# Varying a minibinder against an archaeal aspartyl protease

The surface this binder covers, on an aspartyl protease from Archaea, is a stretch of β-strands bordered by loops. Valine and methionine side chains lie among arginines, lysines and acidic residues. The 91-residue minibinder meets it with two helices and an N-terminal loop.

Target sequence: MGITKVKILIKNPETGVSRDVELIVDTGSVFTWINKDTLVSIDIKPRRVRQFKTIDGRMVMRSVGLITIKYEDYEGDVEVVFGESSDAEVLGVTALETLGLDVDPVSGKLKYVGHLAL

Starting binder: SNYRKDTKKEYYDDYVDSVIEEMDKSLRNGDDEGTLEDLEFMLDDVIDYFRKEPEYLDRLAEILEKALKKTSNKEIRKMIREALKKVKKYQ

The predicted pose of the binder on its target:
């Protein structure tokens, strides 16, 4: 199975300042992770901290903020983790669900599938 | 938009409250490695974030002093004292 990379427009929900990023779609990640310098470049403020479990079982603390993401005509606000340089940059499940998108394995792009009821 | 209804004070209060909450969880659970990671994050990010905010530096110092009373782990105590020293440097 190949890696799905997508170009996402990220925006500061307060100021509208934006930039493009390329993220790996990772349905194994609840949260979207973006390098903290990228988030700082569009003035995203950390709103809280959370603990995350790394793949080797350690607990780490990271700052979390709110960001607008846009893929084509699909736009929504999601929680984003301020990633360190060692962290992968990924588009997580909550972002996919917020936009109503899933991976199209044929094209390697995202396609609209609607939102999960619950 | 509702995103601008929070003031700077509300942002900072929420952020510091979450730092307190996460530190307290690690200490209560006896998770020494998690506590060390929390303190490293405090040293590298949190204290610097508030370097010009004496109210929040005071709150961080209170958290750290309470944490020092809750642990006998030498490494954790050493990192708490380093963090307190850094807070004092900015005050």
């Amino acid at each position: 199975m190949g890696i799905t990379k997508v170009k996402i427009l990220i925006k500061n929900p307060e100021t509208g300042v934006s930039r493009d990023v390329e993220l790996i779609v990772d349905t194994g990640s609840v949260f979207t992770w973006i390098n903290k310098d990228t988030l700082v470049s569009i003035d995203i403020k950390p709103r809280r901290v959370r603990q995350f479990k790394t793949i080797d079982g350690r607990m780490v603390m990271r700052s979390v903020g709110l960001i607008t993401i846009k893929y084509e005509d699909y736009e929504g606000d999601v929680e984003v983790v301020f990633g360190e340089s060692s962290d992968a940059e990924v588009l997580g499940v909550t972002a996919l669900e917020t936009l109503g998108l899933d991976v199209d394995p044929v094209s390697g792009k995202l396609k609209y599938v609607g939102h999960l009821a619950l | 938009s509702n995103y601008r209804k929070d003031t700077k004070k509300e942002y900072y209060d929420d952020y510091v409250d979450s730092v307190i909450e996460e530190m307290d969880k690690s200490l209560r659970n006896g998770d020494d490695e998690g506590t060390l990671e929390d303190l490293e994050f405090m040293l590298d990010d949190v204290i610097d974030y508030f370097r010009k905010e004496p109210e929040y530096l005071d709150r961080l110092a209170e958290i750290l002093e309470k944490a020092l009373k809750k642990t006998s782990n030498k490494e954790i105590r050493k990192m708490i004292r380093e963090a307190l020293k850094k807070v004092k440097k900015y005050q």

Every structure and binding outcome here comes from computation, with nothing measured at the bench. Each mutant is compared with the parent sequence, meaning the best design up to that point.

## Y11F/Y15F

Y11F/Y15F is predicted to be strongly deleterious. In the binder's first helix, Tyr11 hydrogen-bonds to target Glu14 and rests against Lys45 and Arg47, while Tyr15 lies along target Pro46 through Val49 and hydrogen-bonds to Ser63. Phenylalanine keeps each ring but drops its hydroxyl, and the mutant has no reliable modelled placement. At least one hydroxyl probably matters.

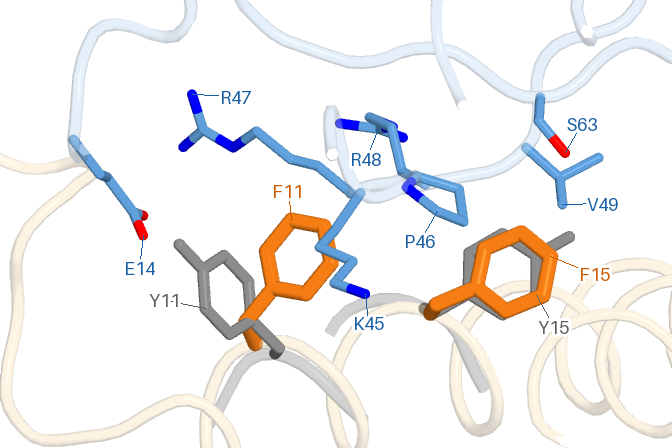
Binder Y11F and Y15F, with old side chains in gray, new ones in orange, and target residues including Glu14, Arg47 and Ser63 in blue. In every panel, a dashed line is a polar contact in that particular model; the text follows the consensus of the predictions, so the two can differ.

## D14W

D14W ranks far worse than the parent sequence. Binder Asp14, in the first helix, only grazes target Arg47. Tryptophan adds bulk and removes a negative charge near that arginine. Either might hurt, but the mutant's binding mode is too uncertain to tell.

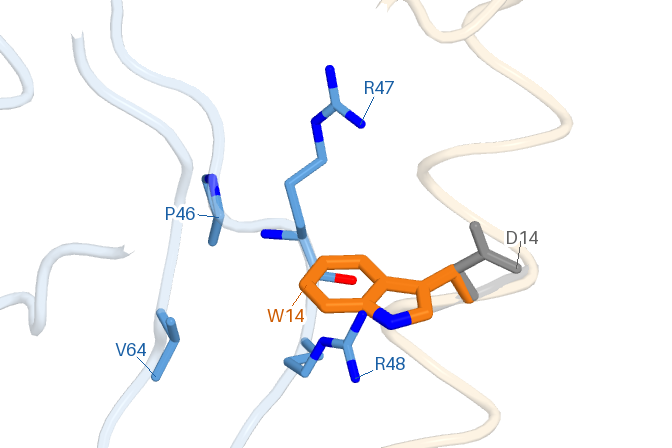
D14W overlaid on the parent's pose, near target Pro46, Arg47, Arg48 and Val64.

## E22Y/Y49E

E22Y/Y49E brings a large predicted loss. Binder Glu22 lies against target Val49 and Met61, and binder Tyr49, in the second helix, covers target Pro46. Aromatic rings pair well with proline, so glutamate may be a poor substitute, while tyrosine may crowd position 22. No dependable complex emerges to show either effect.

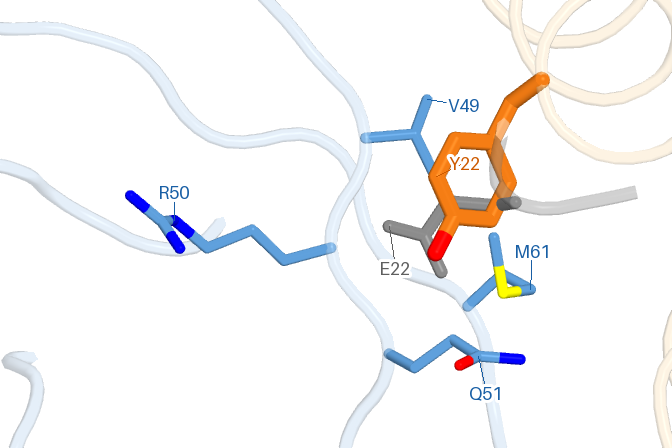
E22Y beside target Val49, Arg50, Gln51 and Met61.

## S18V/S26T

S18V/S26T is inferior by the score. Both serines belong to the binder's first helix: Ser18 touches target Arg48 and hydrogen-bonds to the Val49 backbone, and Ser26 bonds to target Gln51. Valine has no hydroxyl, and both replacements are β-branched, which helices tend to disfavor. These are only possible causes, as the mutant cannot be placed with confidence.

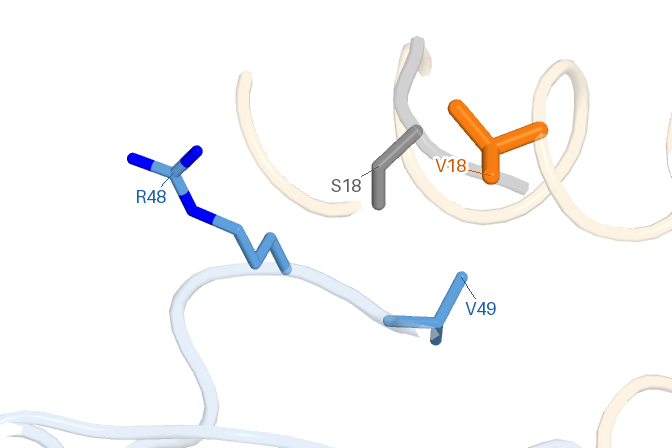
S18V superimposed on the parent's pose, with target Arg48 and Val49.

## V19I/F41L

V19I/F41L is predicted to weaken binding. Binder Val19 touches target Val49, and Phe41, in the binder's second helix, spreads across target Val49, Met61, Arg62 and Ser63. The new contacts are uncertain. Since both substitutions stay hydrophobic, shape seems to count here as well as greasiness.

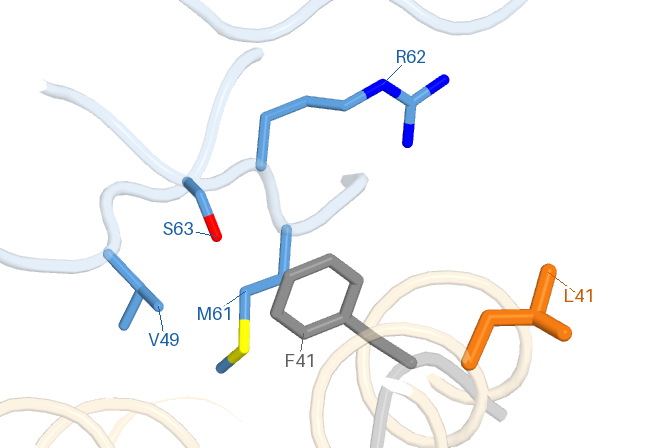
F41L overlaid on the parent's pose, facing target Val49, Met61, Arg62 and Ser63.

## Y11I/Y15N

By the score, Y11I/Y15N is far inferior. It removes both binder rings that cover the target from Lys45 to Val49, along with their hydroxyls, and leaves no trustworthy bound arrangement. The shorter side chains probably cannot span this surface and reach the same hydrogen-bond partners.

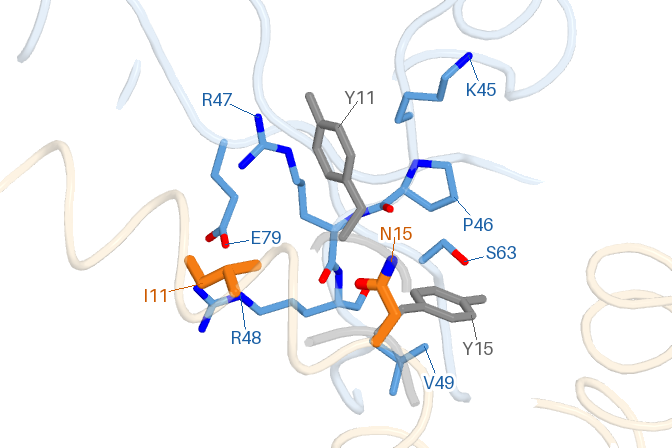
Y11I and Y15N laid onto the parent's pose, with target Lys45 through Val49, Ser63 and Glu79.

## D38L

D38L yields a large predicted gain and becomes the parent sequence. Asp38, in the binder's second helix, hydrogen-bonds to target Gln51 but also holds a charge against the nonpolar Met61. Leucine gives up the bond and keeps the methionine contact, probably a better match because no carboxylate has to shed its water.

Elsewhere, binder Lys5 now touches target Glu14, and binder Asp14 forms a salt bridge with target Arg47. The links from binder Ser26 to target Gln51 and from binder Glu37 to target Arg58 disappear.

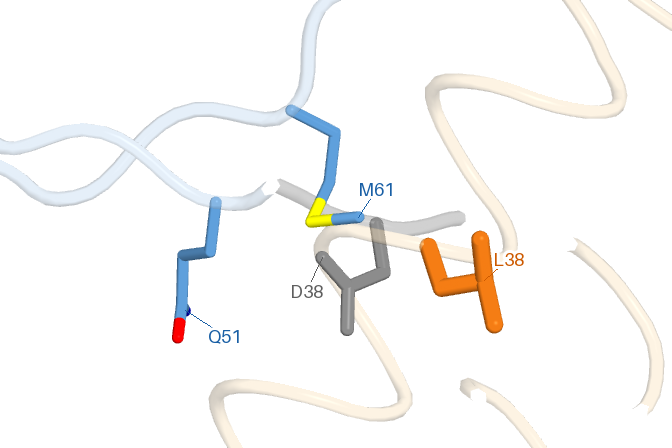
D38L next to target Gln51 and Met61.

## D14G/E21D

D14G/E21D ranks worse than the new parent sequence. Glycine loses the salt bridge from binder Asp14 to target Arg47, hardly reaches that residue, and may also loosen the first helix. Binder position 21 makes no consistent target contact in either form, so position 14 is the likelier cause.

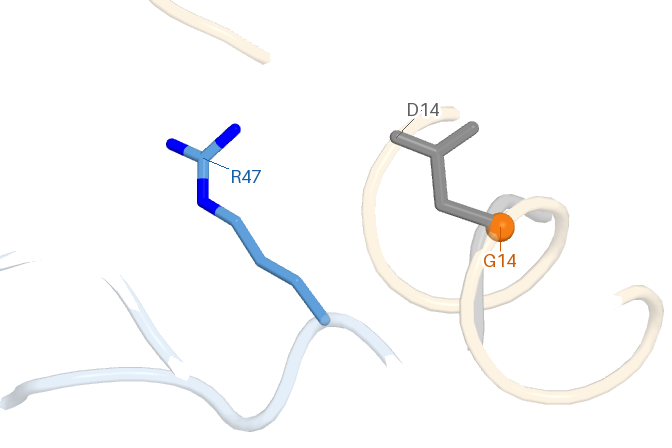
D14G beside target Arg47.

## Y11P/E22D

Y11P/E22D is predicted to weaken binding greatly. In the parent sequence, Tyr11 leans on target Lys45 and Arg47, and Glu22 on target Val49. Proline removes the aromatic ring and constrains the backbone, while aspartate shortens the reach of position 22. Either could explain why the mutant finds no convincing position on the target.

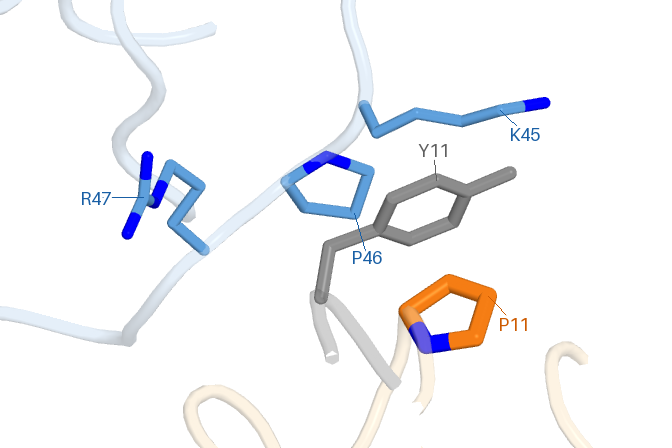
Y11P with target Lys45, Pro46 and Arg47.

## D6R/G34I

D6R/G34I is predicted to be beneficial, and both substitutions are carried forward. In the binder's second helix, Gly34 scarcely meets target Gln51, whereas isoleucine settles against it. Binder Glu22 also gains a hydrogen bond to Gln51.

In the binder's loop, position 6 keeps its backbone bond to target Glu14 but trades a like charge near Glu14 for one near Arg47. The salt bridges from binder Asp6 and Asp14 to Arg47 are lost. The contacts therefore point toward Ile34, though the pair does not isolate it.

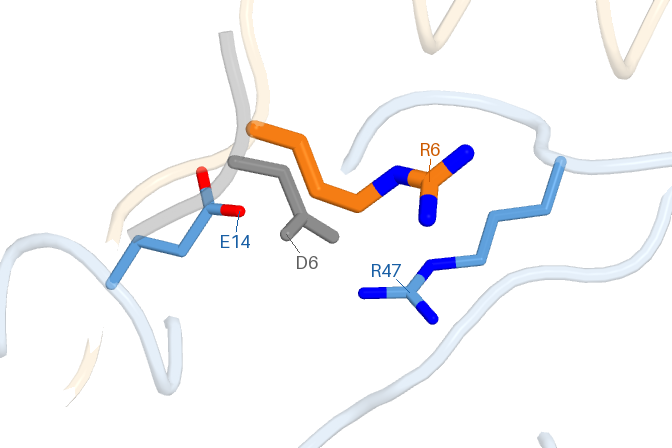
D6R near target Glu14 and Arg47.

## I34V

I34V is predicted to be neutral, so the parent sequence keeps isoleucine. Valine also sits against target Gln51, suggesting that isoleucine's extra carbon adds little.

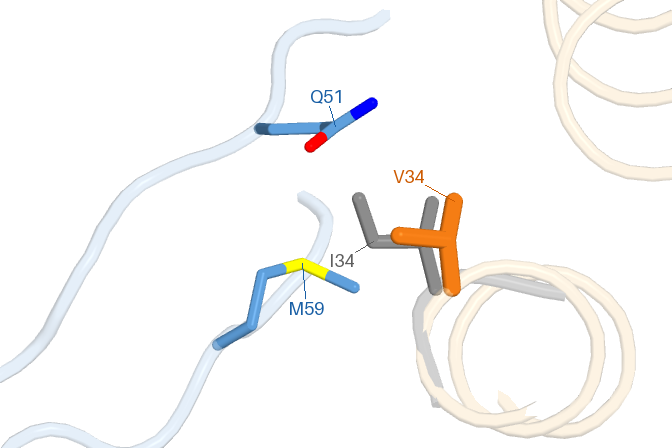
I34V alongside target Gln51 and Met59.

## E22R/L38D

A large predicted loss follows from E22R/L38D. Binder Glu22 contacts target Val49 and Met61 and bonds to Gln51, while binder Leu38 rests on Met61. The mutant's placement is unreliable, but restoring Asp38 reverses a strongly favorable change and plausibly explains much of the loss. Arginine may add to it on this arginine-rich surface.

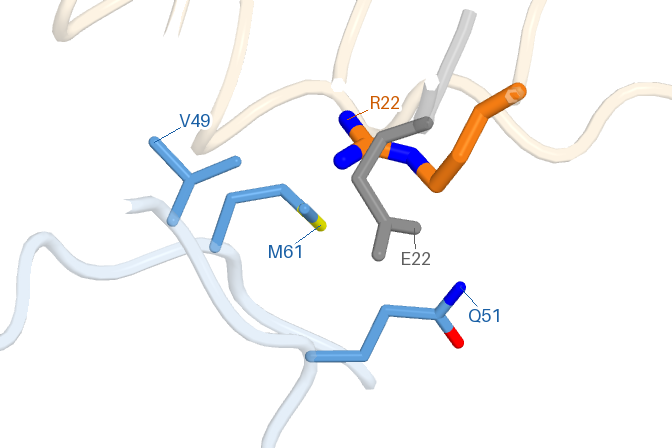
E22R superimposed on the parent's pose, with target Val49, Gln51 and Met61.

## I34G/F41H

I34G/F41H is predicted to be deleterious. Glycine gives up most of the contact with target Gln51, and binder Glu22 loses its bond there. Histidine keeps target Met61 and Arg62 and hydrogen-bonds to Ser63, but leaves Val49. Binder Glu33 and Glu37 pick up target Met59 and Val60, respectively, yet the additions apparently do not repay the lost nonpolar contact.

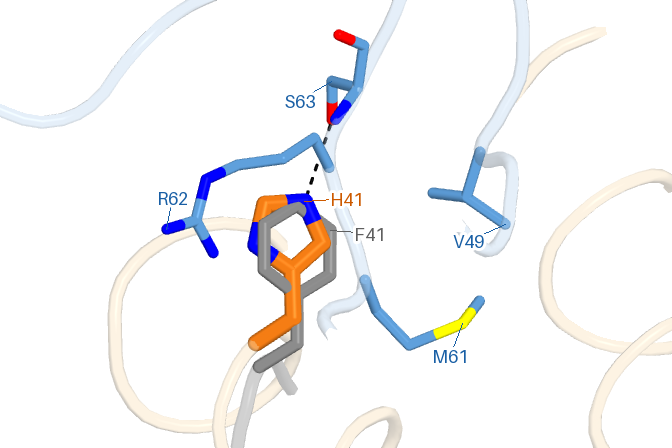
F41H among target Val49, Met61, Arg62 and Ser63.

## R6K/D45P

R6K/D45P ranks worse. Lysine behaves like binder Arg6, bonding through the backbone to target Glu14 and sitting near Arg47. Binder Asp45 has a salt bridge to target Lys36, whereas proline makes no lasting contact and probably distorts the second helix. Binder Glu22 also slips off target Met61.

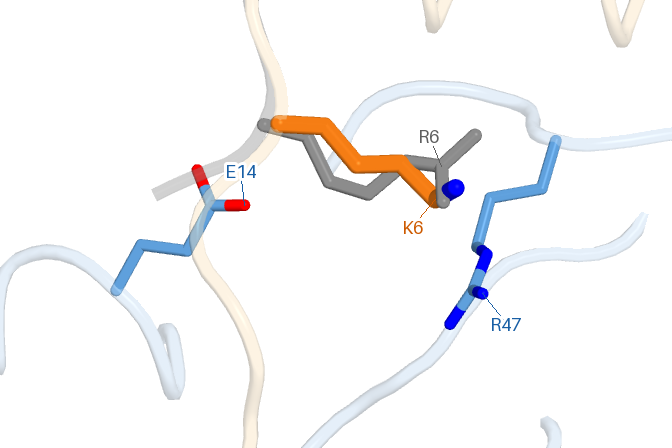
R6K near target Glu14 and Arg47.

## E37A/D45N

E37A/D45N is superior by the score and becomes the parent sequence. Binder Asp45 pairs with target Lys36 but lies close to the negatively charged target Glu84. Asparagine holds Lys36 through a hydrogen bond, presumably escaping the repulsion without proline's cost to the helix.

Alanine at position 37 largely lets go of target Met59, and binder Glu33 takes over, touching that residue and bonding to its backbone. Either substitution, or both, could supply the gain.

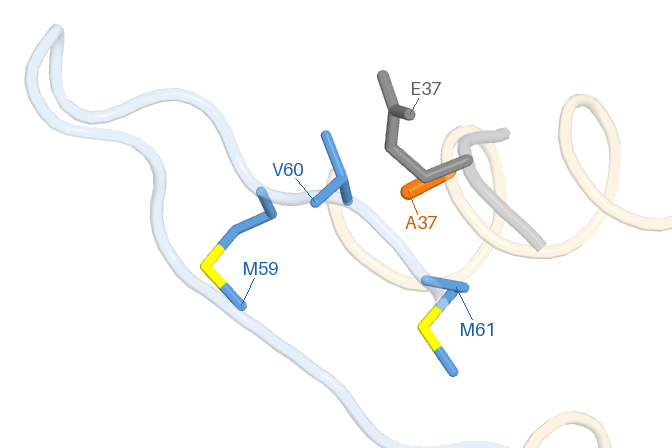
E37A opposite target Met59, Val60 and Met61.

## S18Q/F41M

S18Q/F41M ranks far worse. Binder Gln18 still touches target Arg48 and bonds to the backbone of both Arg47 and Val49, while Met41 retains the phenylalanine's partners except target Ser63. These local changes hardly explain so large a drop.

Farther away, binder Val19 and Glu22 lose target Val49, and binder Arg6 loses its bond to Glu14. Binder Ala37 meets target Val60, and binder Asp44 gains a backbone bond to target Lys36 while nearing Glu84. The whole binder may have shifted into a poorer fit.

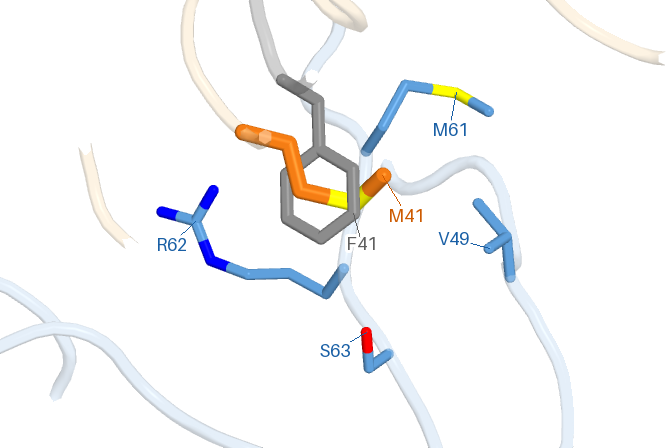
F41M with target Val49, Met61, Arg62 and Ser63.

## D6R/G34I/E37A/D38L/D45N

The best design overall is the E37A/D45N mutant, which also carries D38L and D6R/G34I. It ranks far better than the start, and its interface is predicted with confidence.

Final sequence: SNYRKRTKKEYYDDYVDSVIEEMDKSLRNGDDEITLALLEFMLDNVIDYFRKEPEYLDRLAEILEKALKKTSNKEIRKMIREALKKVKKYQ

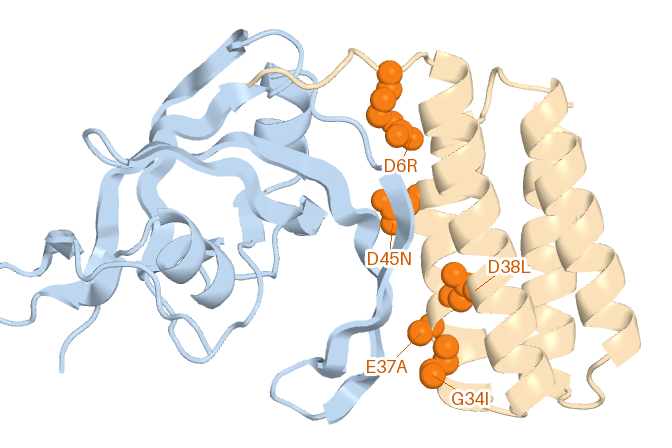
The final complex, with the target pale blue, the binder pale orange, and side chains that differ from the start as orange spheres.

## What this target wants from a binder

The predictions favor nonpolar cover over target Val49 and Met61, supplied by binder Val19, Leu38, Phe41 and the stem of Glu22. Leucine over aspartate at position 38 is the clearest single gain. At binder position 34, isoleucine and valine serve about equally against target Gln51.

Around that center, they favor tyrosines at binder positions 11 and 15, combining broad contact with hydrogen bonds to target Glu14 and Ser63. The preferred design also has a small Ser18 bonding to the target backbone, Tyr49 over target Pro46, and a neutral Asn45 near target Lys36 and Glu84. These preferences come from paired substitutions, so each is less certain.

The predictions argue against aspartate beside target Met61 and tryptophan at binder position 14. More tentatively, they disfavor proline or glycine at helical contact sites, removing the tyrosine hydroxyls, and replacing binder Glu22 or Phe41.